Client: The target is a Streptomyces transglycosylase SLT domain-containing protein: MELSEVTYEDPDDESGESAMRTYARRACELTGMDPEYGVPALVTIALRESASNHPQWRVNTNDSNTHGPVMADGHPQNCSRGATQCIPPTFAAYHQEGTATTPYDVVACMCATINYVRARYDVNQSGSNFAERVQQADPDRPPKGY

The starting antibody Fv, numbered sequentially along each chain, is: VH: QVQLQESGPGLVKPSETLSLTCTVSGFPVSKSPWHWVRQAPGKGLEWLGVILDPRVMSYNTPFTSRLTISVDTSKNQFSLKLSSVTAADTAVYYCAREDLEAFDHWGQGTLVTVSS VL: EIVLTQSPDFQSVTPKEKVTITCRASQSVNAILHWYQQKPDQSPKLLIKHASVLESGIPSRFSGSGSGTDFTLTINSLEAEDAATYYCQQDIKLPLTFGQGTKLEIK

Backbone model:
């Protein structure tokens, strides 16, 4: 999708690890990833990026890349948003067709993350190397932003 | 605040291994992707590869058999080794930090000449 | 591999003039395109990220636009210190690639 088509309403999806597993399974279905691999990886990312979609952590205003025009949600364009913390340019570039246009939608954000890591981290279609290639997705390694 | 500095030999003989180190200050090497980029004299920029963590690297296609990028978190450094060099590998070598998909910090560059 | 083609390769320009540099991608990079300035004997410096977002500390005379395959860097009132080579770069997917560069000289 085009960057100009990104919307900024927050649907106030559920928080917590159990909810993240449900959303991650749906994201795997939509992107053709095996949930055996994709669900643990996405749940780990969501925990580290937003405390499993906690309302206080759905937008990150502390990144060095918080510049750019202010968007409809009151935050600069390049602030990370949503459960897996996509910046709007990344969300638009990797947006999964058939999902919501807001990075605050957990399934849409997770889909964009899947498509992003396939393109930038060489994560395979099934996701079997997802935790290996993406440190932020590996519960056995320390957090590392990306 | 964040600073990167390349170091290593400026002259390497053909067929030997080019070895460079980037020393990072003001930021933990464990907390970002780190890149090597080179520039042959009078030419453009060429991306060589990235290290995402100690076990995960990606290299540009022409270099997959010759290039190794590594990180030493205890010294806050990352390194490049390019084996079997030729005169075509003569270039200024830059290290760079990736922050949110852009290279926001670069080292000053070091010229490496491959010559007999 | 995504090839980025810049135009022109070289331009000699008068101070205070508006300068436009283009970058064309061989396939869509959406808005994941960045611009760097490199002065002689210096390392590259990030100017613009994600097609249009000005990096902190960069003068407002620099601007960027575009999405998909066609991108533009604009310098609205050229200063003498803007004599440099300018590179576009995509990082939507590996391998990361740069344009061949555009050299600006000030007359």
């Amino acid at each position: 999708m085009e960057l100009s088509e990104v919307t900024y309403e927050d649907p106030d999806d559920e928080s917590g690890e159990s909810a993240m597993r449900t959303y991650a399974r749906r994201a795997c279905e939509l992107t053709g990833m095996d949930p055996e691999y994709g669900v643990p990886a996405l749940v780990t990312i969501a925990l580290r990026e937003s405390a499993s979609n906690h309302p206080q952590w759905r937008v990150n205003t502390n990144d060095s890349n918080t510049h750019g025009p202010v968007m409809a949600d009151g935050h600069p364009q390049n602030c990370s948003r949503g459960a897996t913390q996509c910046i709007p340019p990344t969300f638009a570039a990797y947006h999964q067709e058939g999902t919501a246009t807001t990075p605050y939608d957990v399934v849409a954000c997770m889909c964009a993350t899947i498509n992003y890591v396939r393109a930038r981290y060489d994560v395979n279609q099934s996701g079997s190397n997802f935790a290996e290639r993406v440190q932020q997705a590996d519960p056995d390694r320390p957090p590392k932003g990306y | 605040q964040v600073q990167l500095q390349e170091s290593g030999p400026g002259l390497v003989k053909p067929s030997e291994t080019l070895s460079l180190t980037c020393t990072v200050s003001g930021f933990p090497v464990s907390k970002s992707p780190w890149h090597w980029v080179r520039q042959a004299p009078g030419k453009g920029l060429e991306w060589l590869g990235v290290i995402l963590d100690p076990r995960v690297m990606s290299y540009n296609t022409p270099f997959t058999s010759r290039l190794t990028i590594s990180v030493d978190t205890s010294k806050n450094q990352f390194s490049l080794k390019l084996s079997s060099v030729t005169a075509a590998d003569t270039a200024v070598y830059y290290c760079a930090r990736e922050d949110l998909e852009a290279f926001d910090h670069w080292g000053q560059g070091t010229l490496v000449t491959v010559s007999s | 591999e995504i090839v980025l083609t810049q135009s022109p390769d070289f331009q000699s320009v008068t101070p205070k003039e508006k300068v436009t540099i283009t970058c064309r991608a061989s396939q869509s990079v959406n808005a994941i395109l960045h611009w760097y300035q490199q002065k002689p004997d210096q390392s590259p410096k990030l100017l613009i990220k994600h097609a249009s977002v000005l990096e902190s500390g960069i003068p407002s005379r620099f601007s960027g636009s575009g999405s998909g395959t066609d991108f533009t860097l604009t310098i609205n009132s050229l200063e003498a210190e803007d004599a440099a080579t300018y590179y576009c770069q995509q990082d939507i997917k590996l391998p990361l690639t740069f344009g061949q560069g555009t050299k600006l000289e000030i007359k």

Consultant: All structures and effects here come from computational prediction, with no binding measured.

Client: What does heavy-chain Asp53Trp do in CDR-H2?

Consultant: It comes out far behind the starting sequence in the prediction. Asp53 forms a salt bridge with target Arg141, whereas the variant cannot be placed reliably on the target. Losing the charge, adding a bulky ring, or both could be responsible.

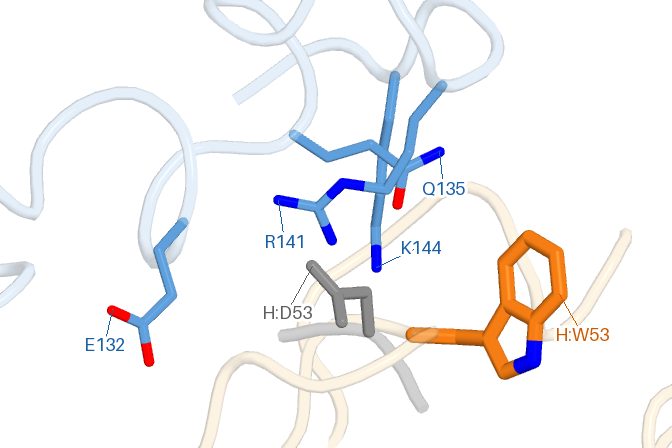
Heavy-chain Asp53Trp overlaid on the parent's pose, with the old side chain gray, the new one orange, and target Glu132, Gln135, Arg141 and Lys144 blue. In every panel, a dashed line is a polar contact in that particular model; the text follows the consensus of the predictions, so the two can differ.

Client: And heavy-chain Arg55Lys, in the same loop?

Consultant: Predicted affinity is essentially unchanged. Neither side chain holds a steady target contact here, and the positive charge is preserved.

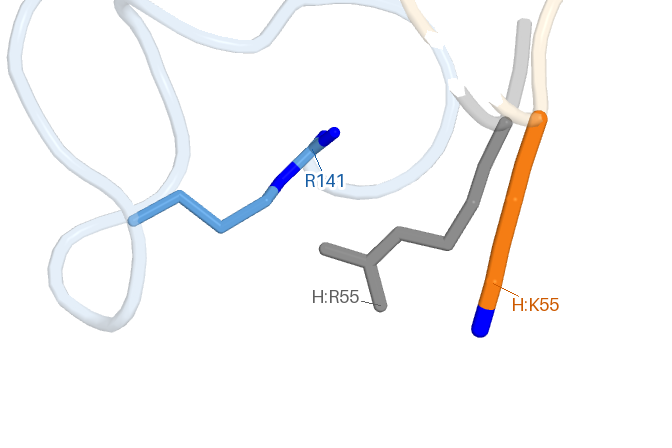
Heavy-chain Arg55Lys with target Arg141.

Client: What about light-chain Ile92Val in CDR-L3?

Consultant: This variant is expected to be a much weaker binder. Ile92 rests against target Tyr94 and hydrogen-bonds to it through its own backbone. Valine is only one carbon smaller, yet no dependable binding arrangement emerges, suggesting that the fuller hydrophobic fit matters.

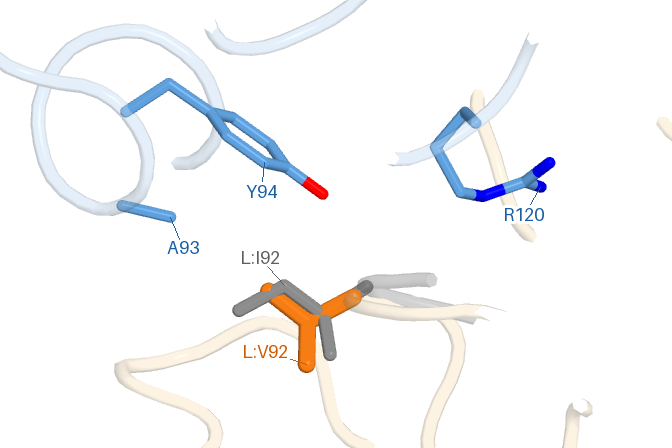
Light-chain Ile92Val with target Ala93, Tyr94 and Arg120.

Client: How does nearby light-chain Leu94Gly fare?

Consultant: It is computed to be strongly unfavorable. The leucine lies against target Arg120; with glycine, the complex becomes uncertain. Removing the side chain probably costs packing surface and may loosen the loop.

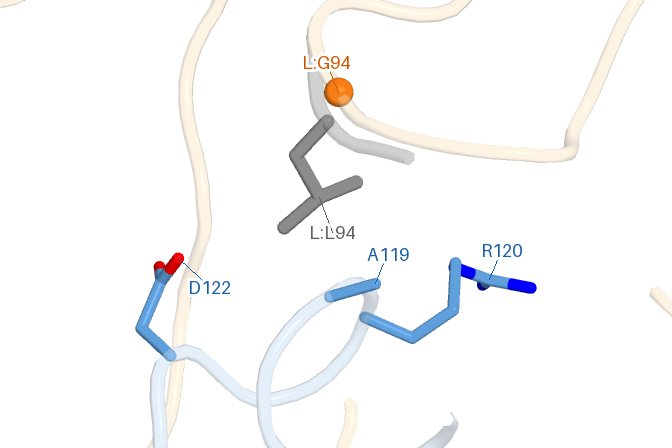
Light-chain Leu94Gly with target Ala119, Arg120 and Asp122.

Client: What happens with heavy-chain Ser58Asp in CDR-H2?

Consultant: Predicted affinity is far lower. Ser58 hydrogen-bonds to target Arg133, and although aspartate might seem a natural partner for arginine, the variant has no convincing placement. Repulsion from nearby target Asp122 is one possible reason.

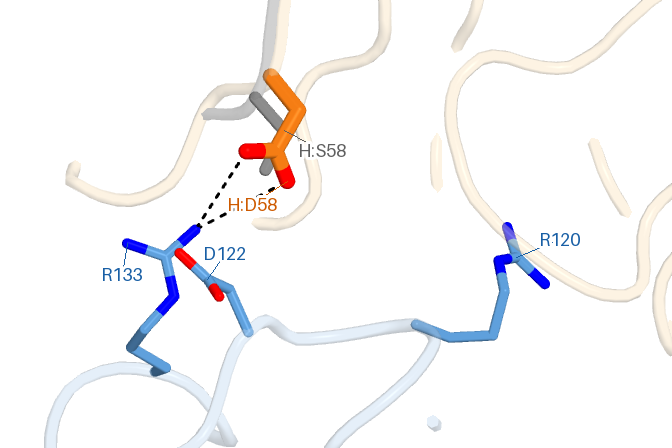
Heavy-chain Ser58Asp with target Arg120, Asp122 and Arg133.

Client: And light-chain His50Met in CDR-L2?

Consultant: The prediction puts it far behind. His50 hydrogen-bonds to target Asn78 and sits against Ile87 and Pro89, while methionine leaves the binding geometry unresolved. A flexible, nonpolar chain may be a poor substitute for that polar ring.

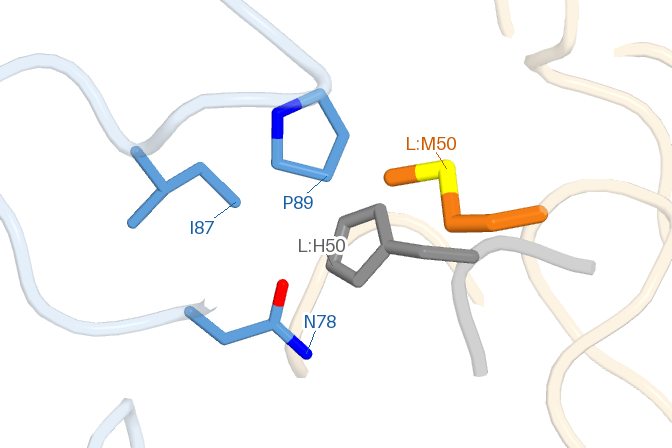
Light-chain His50Met with target Asn78, Ile87 and Pro89.

Client: What does light-chain Ile32Phe do in CDR-L1?

Consultant: A much weaker binder is expected. Ile32 nestles against target Pro89 and Ala93, but the variant yields no trustworthy complex. A rigid aromatic ring may be too bulky for this helical surface.

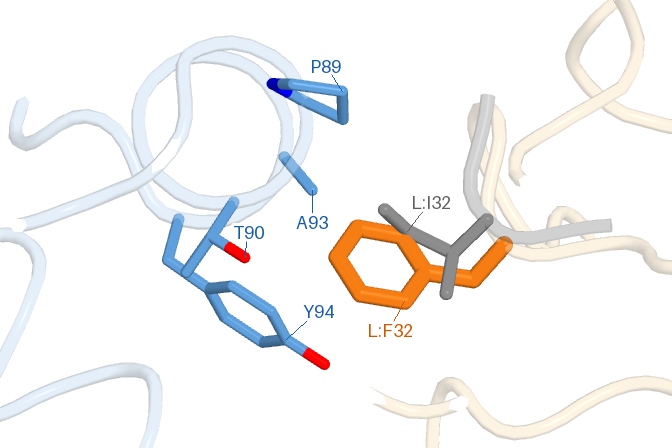
Light-chain Ile32Phe with target Pro89, Thr90, Ala93 and Tyr94.

Client: How about light-chain Lys93Arg in CDR-L3?

Consultant: It is computed to be neutral. Both residues only graze target Tyr94, Ala119 and Arg120. Light-chain His50 loses its contact with target Ile87 at no apparent cost. The starting design remains the parent sequence.

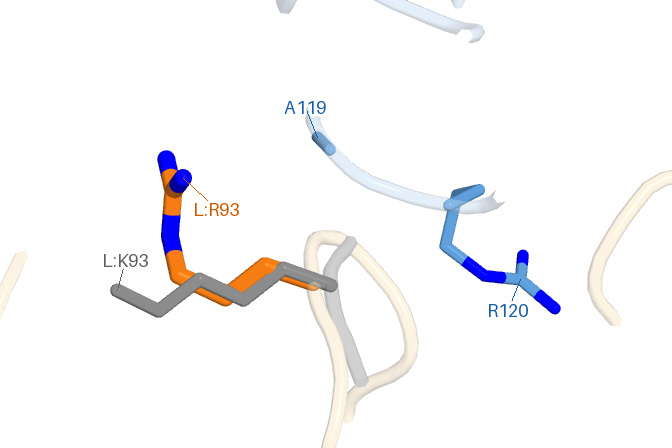
Light-chain Lys93Arg with target Ala119 and Arg120.

Client: What about heavy-chain Leu52Tyr in CDR-H2?

Consultant: It comes out far ahead in the prediction and becomes the parent sequence. Like leucine, tyrosine packs against target Tyr121 and uses its backbone to hydrogen-bond with target Lys144. It also adds a hydrogen bond to the backbone of target Arg120. The gain plausibly comes from a ring that preserves packing while carrying a hydroxyl within reach of a polar partner.

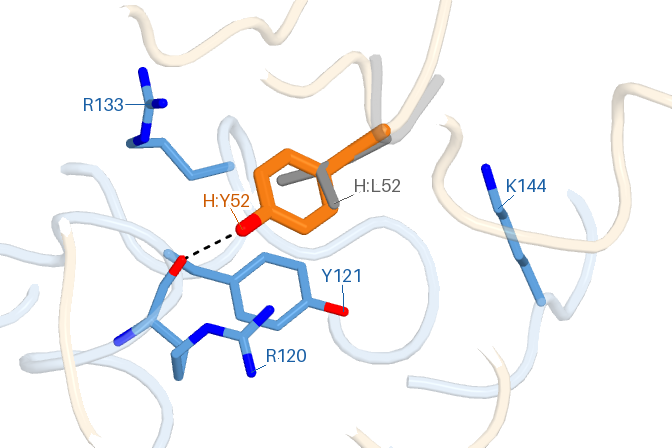
Heavy-chain Leu52Tyr with target Arg120, Tyr121, Arg133 and Lys144.

Client: And heavy-chain Val56Ser, further along that loop?

Consultant: Predicted affinity is higher, and the replacement joins Tyr52 in the parent sequence. Valine simply leans on target Arg133. Serine keeps that contact and hydrogen-bonds to the arginine's backbone, which likely explains the advantage of a small polar side chain.

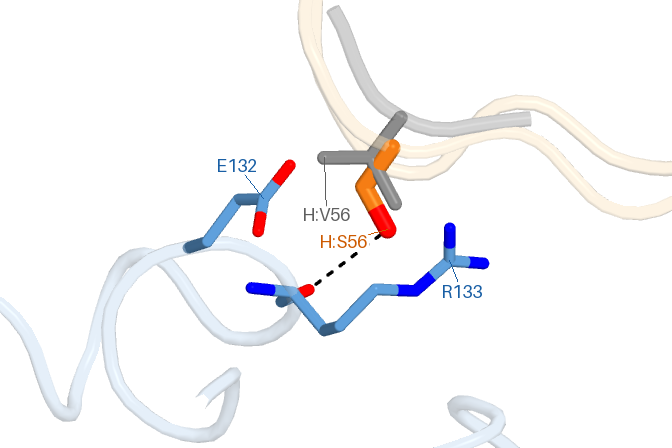
Heavy-chain Val56Ser with target Glu132 and Arg133.

Client: What does neighboring heavy-chain Met57Trp do?

Consultant: It comes out level in the prediction and is not kept. Either residue hydrogen-bonds to target Arg133 through its own backbone, so the side chain seems secondary. A backbone hydrogen bond between light-chain Leu94 and target Ala119 disappears without an evident penalty.

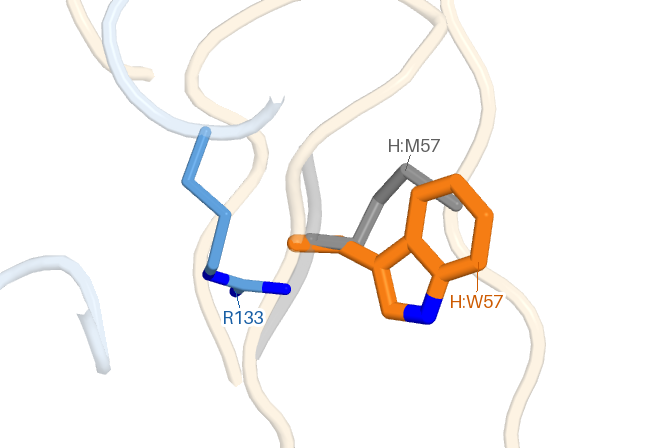
Heavy-chain Met57Trp with target Arg133.

Client: How does heavy-chain Ser32Ala in CDR-H1 compare?

Consultant: Expected binding is about the same, so serine stays. Ser32 only brushes target Lys144, whereas the backbone of Ala32 hydrogen-bonds to it. Heavy-chain Ser30 loses its own backbone bond to that lysine, so the changes may cancel.

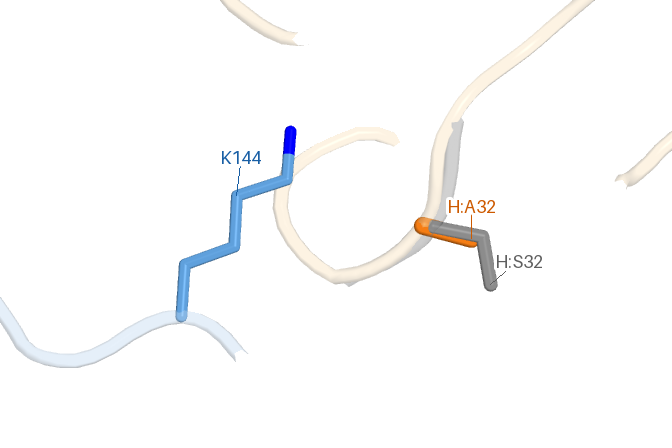
Heavy-chain Ser32Ala with target Lys144.

Client: What about heavy-chain Met57Ser in CDR-H2?

Consultant: Predicted affinity hardly moves, and methionine remains. The bond from this residue's backbone to target Arg133 survives with a small side chain, just as with a large one.

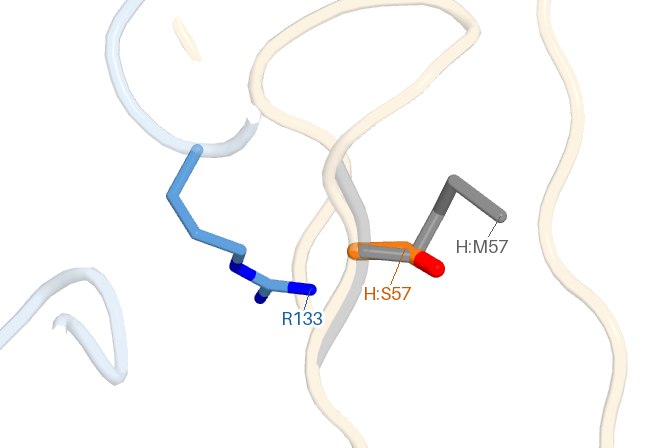
Heavy-chain Met57Ser with target Arg133.

Client: And light-chain Ile32Met in CDR-L1?

Consultant: The replacement is computed to be neutral and is not carried forward. Methionine covers target Pro89 and Ala93 as isoleucine does. Its flexible chain can presumably adapt to a space that phenylalanine cannot fit.

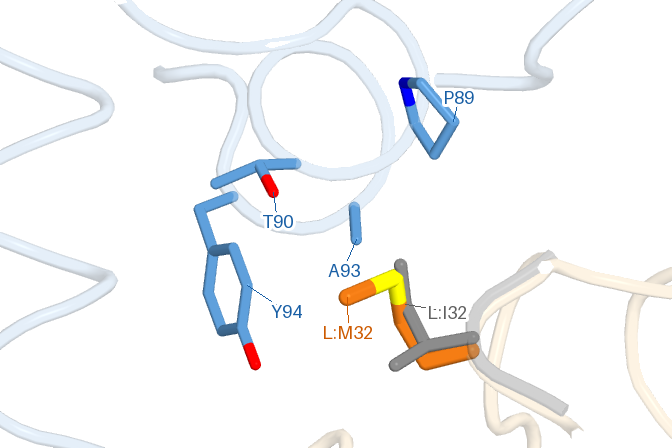
Light-chain Ile32Met with target Pro89, Thr90, Ala93 and Tyr94.

Client: What happens with light-chain Ser56Leu in CDR-L2?

Consultant: It ties with the parent sequence in the prediction and is set aside. Serine makes only glancing contact with target His67, and leucine finds no consistent partner, as might be expected at the interface's edge.

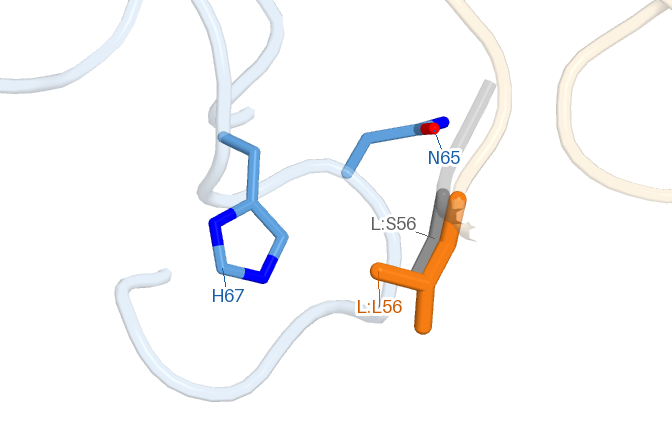
Light-chain Ser56Leu with target Asn65 and His67.

Client: How does light-chain Asp91Ala in CDR-L3 fare?

Consultant: This variant is expected to be a stronger binder and becomes the parent sequence. In the preceding parent, Asp91 engages target Arg120 through both a salt bridge and a hydrogen bond from its backbone. Alanine retains only the hydrogen bond, so the contacts do not explain the gain. Perhaps burying the aspartate costs more than it returns, since heavy-chain Glu98 also pairs with that arginine.

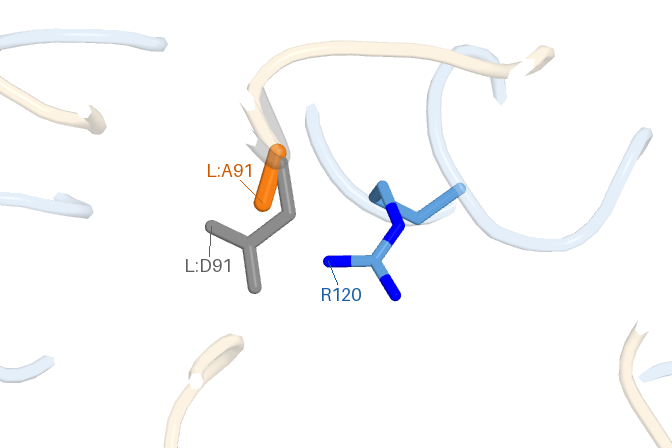
Light-chain Asp91Ala with target Arg120.

Client: What does heavy-chain Met57Ser do on this parent?

Consultant: Predicted affinity is again about equal, so it is not adopted. The backbone still bonds to target Arg133, and a new contact between light-chain Val53 and target Gly68 brings no clear benefit.

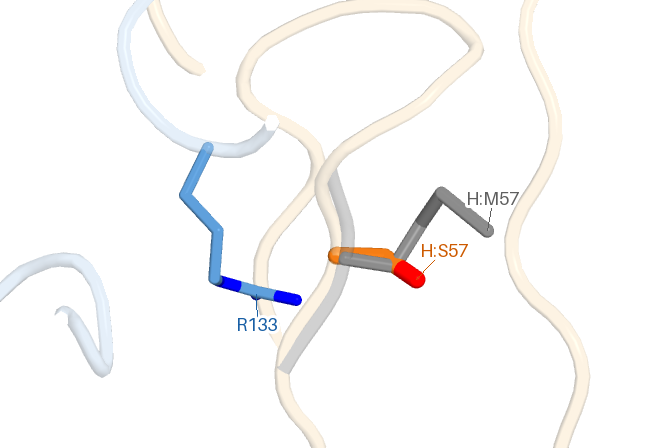
Heavy-chain Met57Ser with target Arg133.

Client: Which sequence ranks highest overall?

Consultant: The variant combining heavy-chain Leu52Tyr and Val56Ser with light-chain Asp91Ala. It comes out far ahead of the start in the prediction, with a confidently modelled interface: VH: QVQLQESGPGLVKPSETLSLTCTVSGFPVSKSPWHWVRQAPGKGLEWLGVIYDPRSMSYNTPFTSRLTISVDTSKNQFSLKLSSVTAADTAVYYCAREDLEAFDHWGQGTLVTVSS VL: EIVLTQSPDFQSVTPKEKVTITCRASQSVNAILHWYQQKPDQSPKLLIKHASVLESGIPSRFSGSGSGTDFTLTINSLEAEDAATYYCQQAIKLPLTFGQGTKLEIK

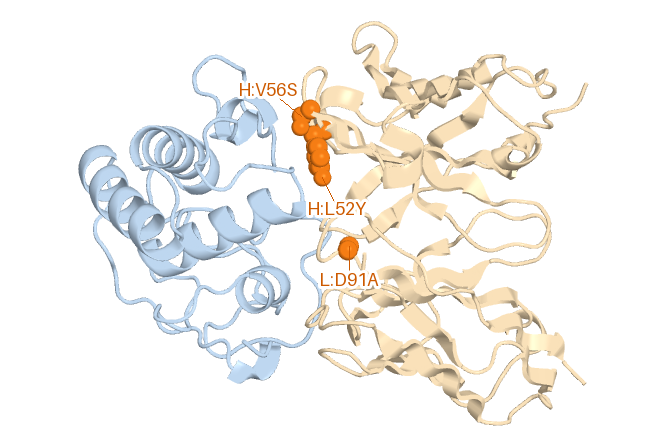
The whole final complex, with the target pale blue, the binder pale orange, and side chains differing from the start as orange spheres.

Client: What does this target want from a binder?

Consultant: The predictions favor hydrogen bonds to the target's backbone that preserve existing packing: tyrosine at heavy-chain 52 for target Arg120, and serine at heavy-chain 56 for target Arg133. The preferred design pairs heavy-chain Asp53 with target Arg141 and heavy-chain Glu98 with target Arg120, though no variant tests Glu98. Acids are not automatically helpful near arginines, since alanine is preferred to aspartate at light-chain 91, as is serine at heavy-chain 58.

On the light chain, the predictions favor well-fitted packing: isoleucine or methionine at 32 and histidine at 50 around target Pro89, isoleucine at 92 against target Tyr94, and leucine at 94 against target Arg120. They argue against trimming light-chain 92 or 94, against phenylalanine at light-chain 32 or methionine at light-chain 50, and against tryptophan at heavy-chain 53. Heavy-chain 57, which contacts the target through its backbone, tolerates very different side chains, and the peripheral replacements offer little predicted gain.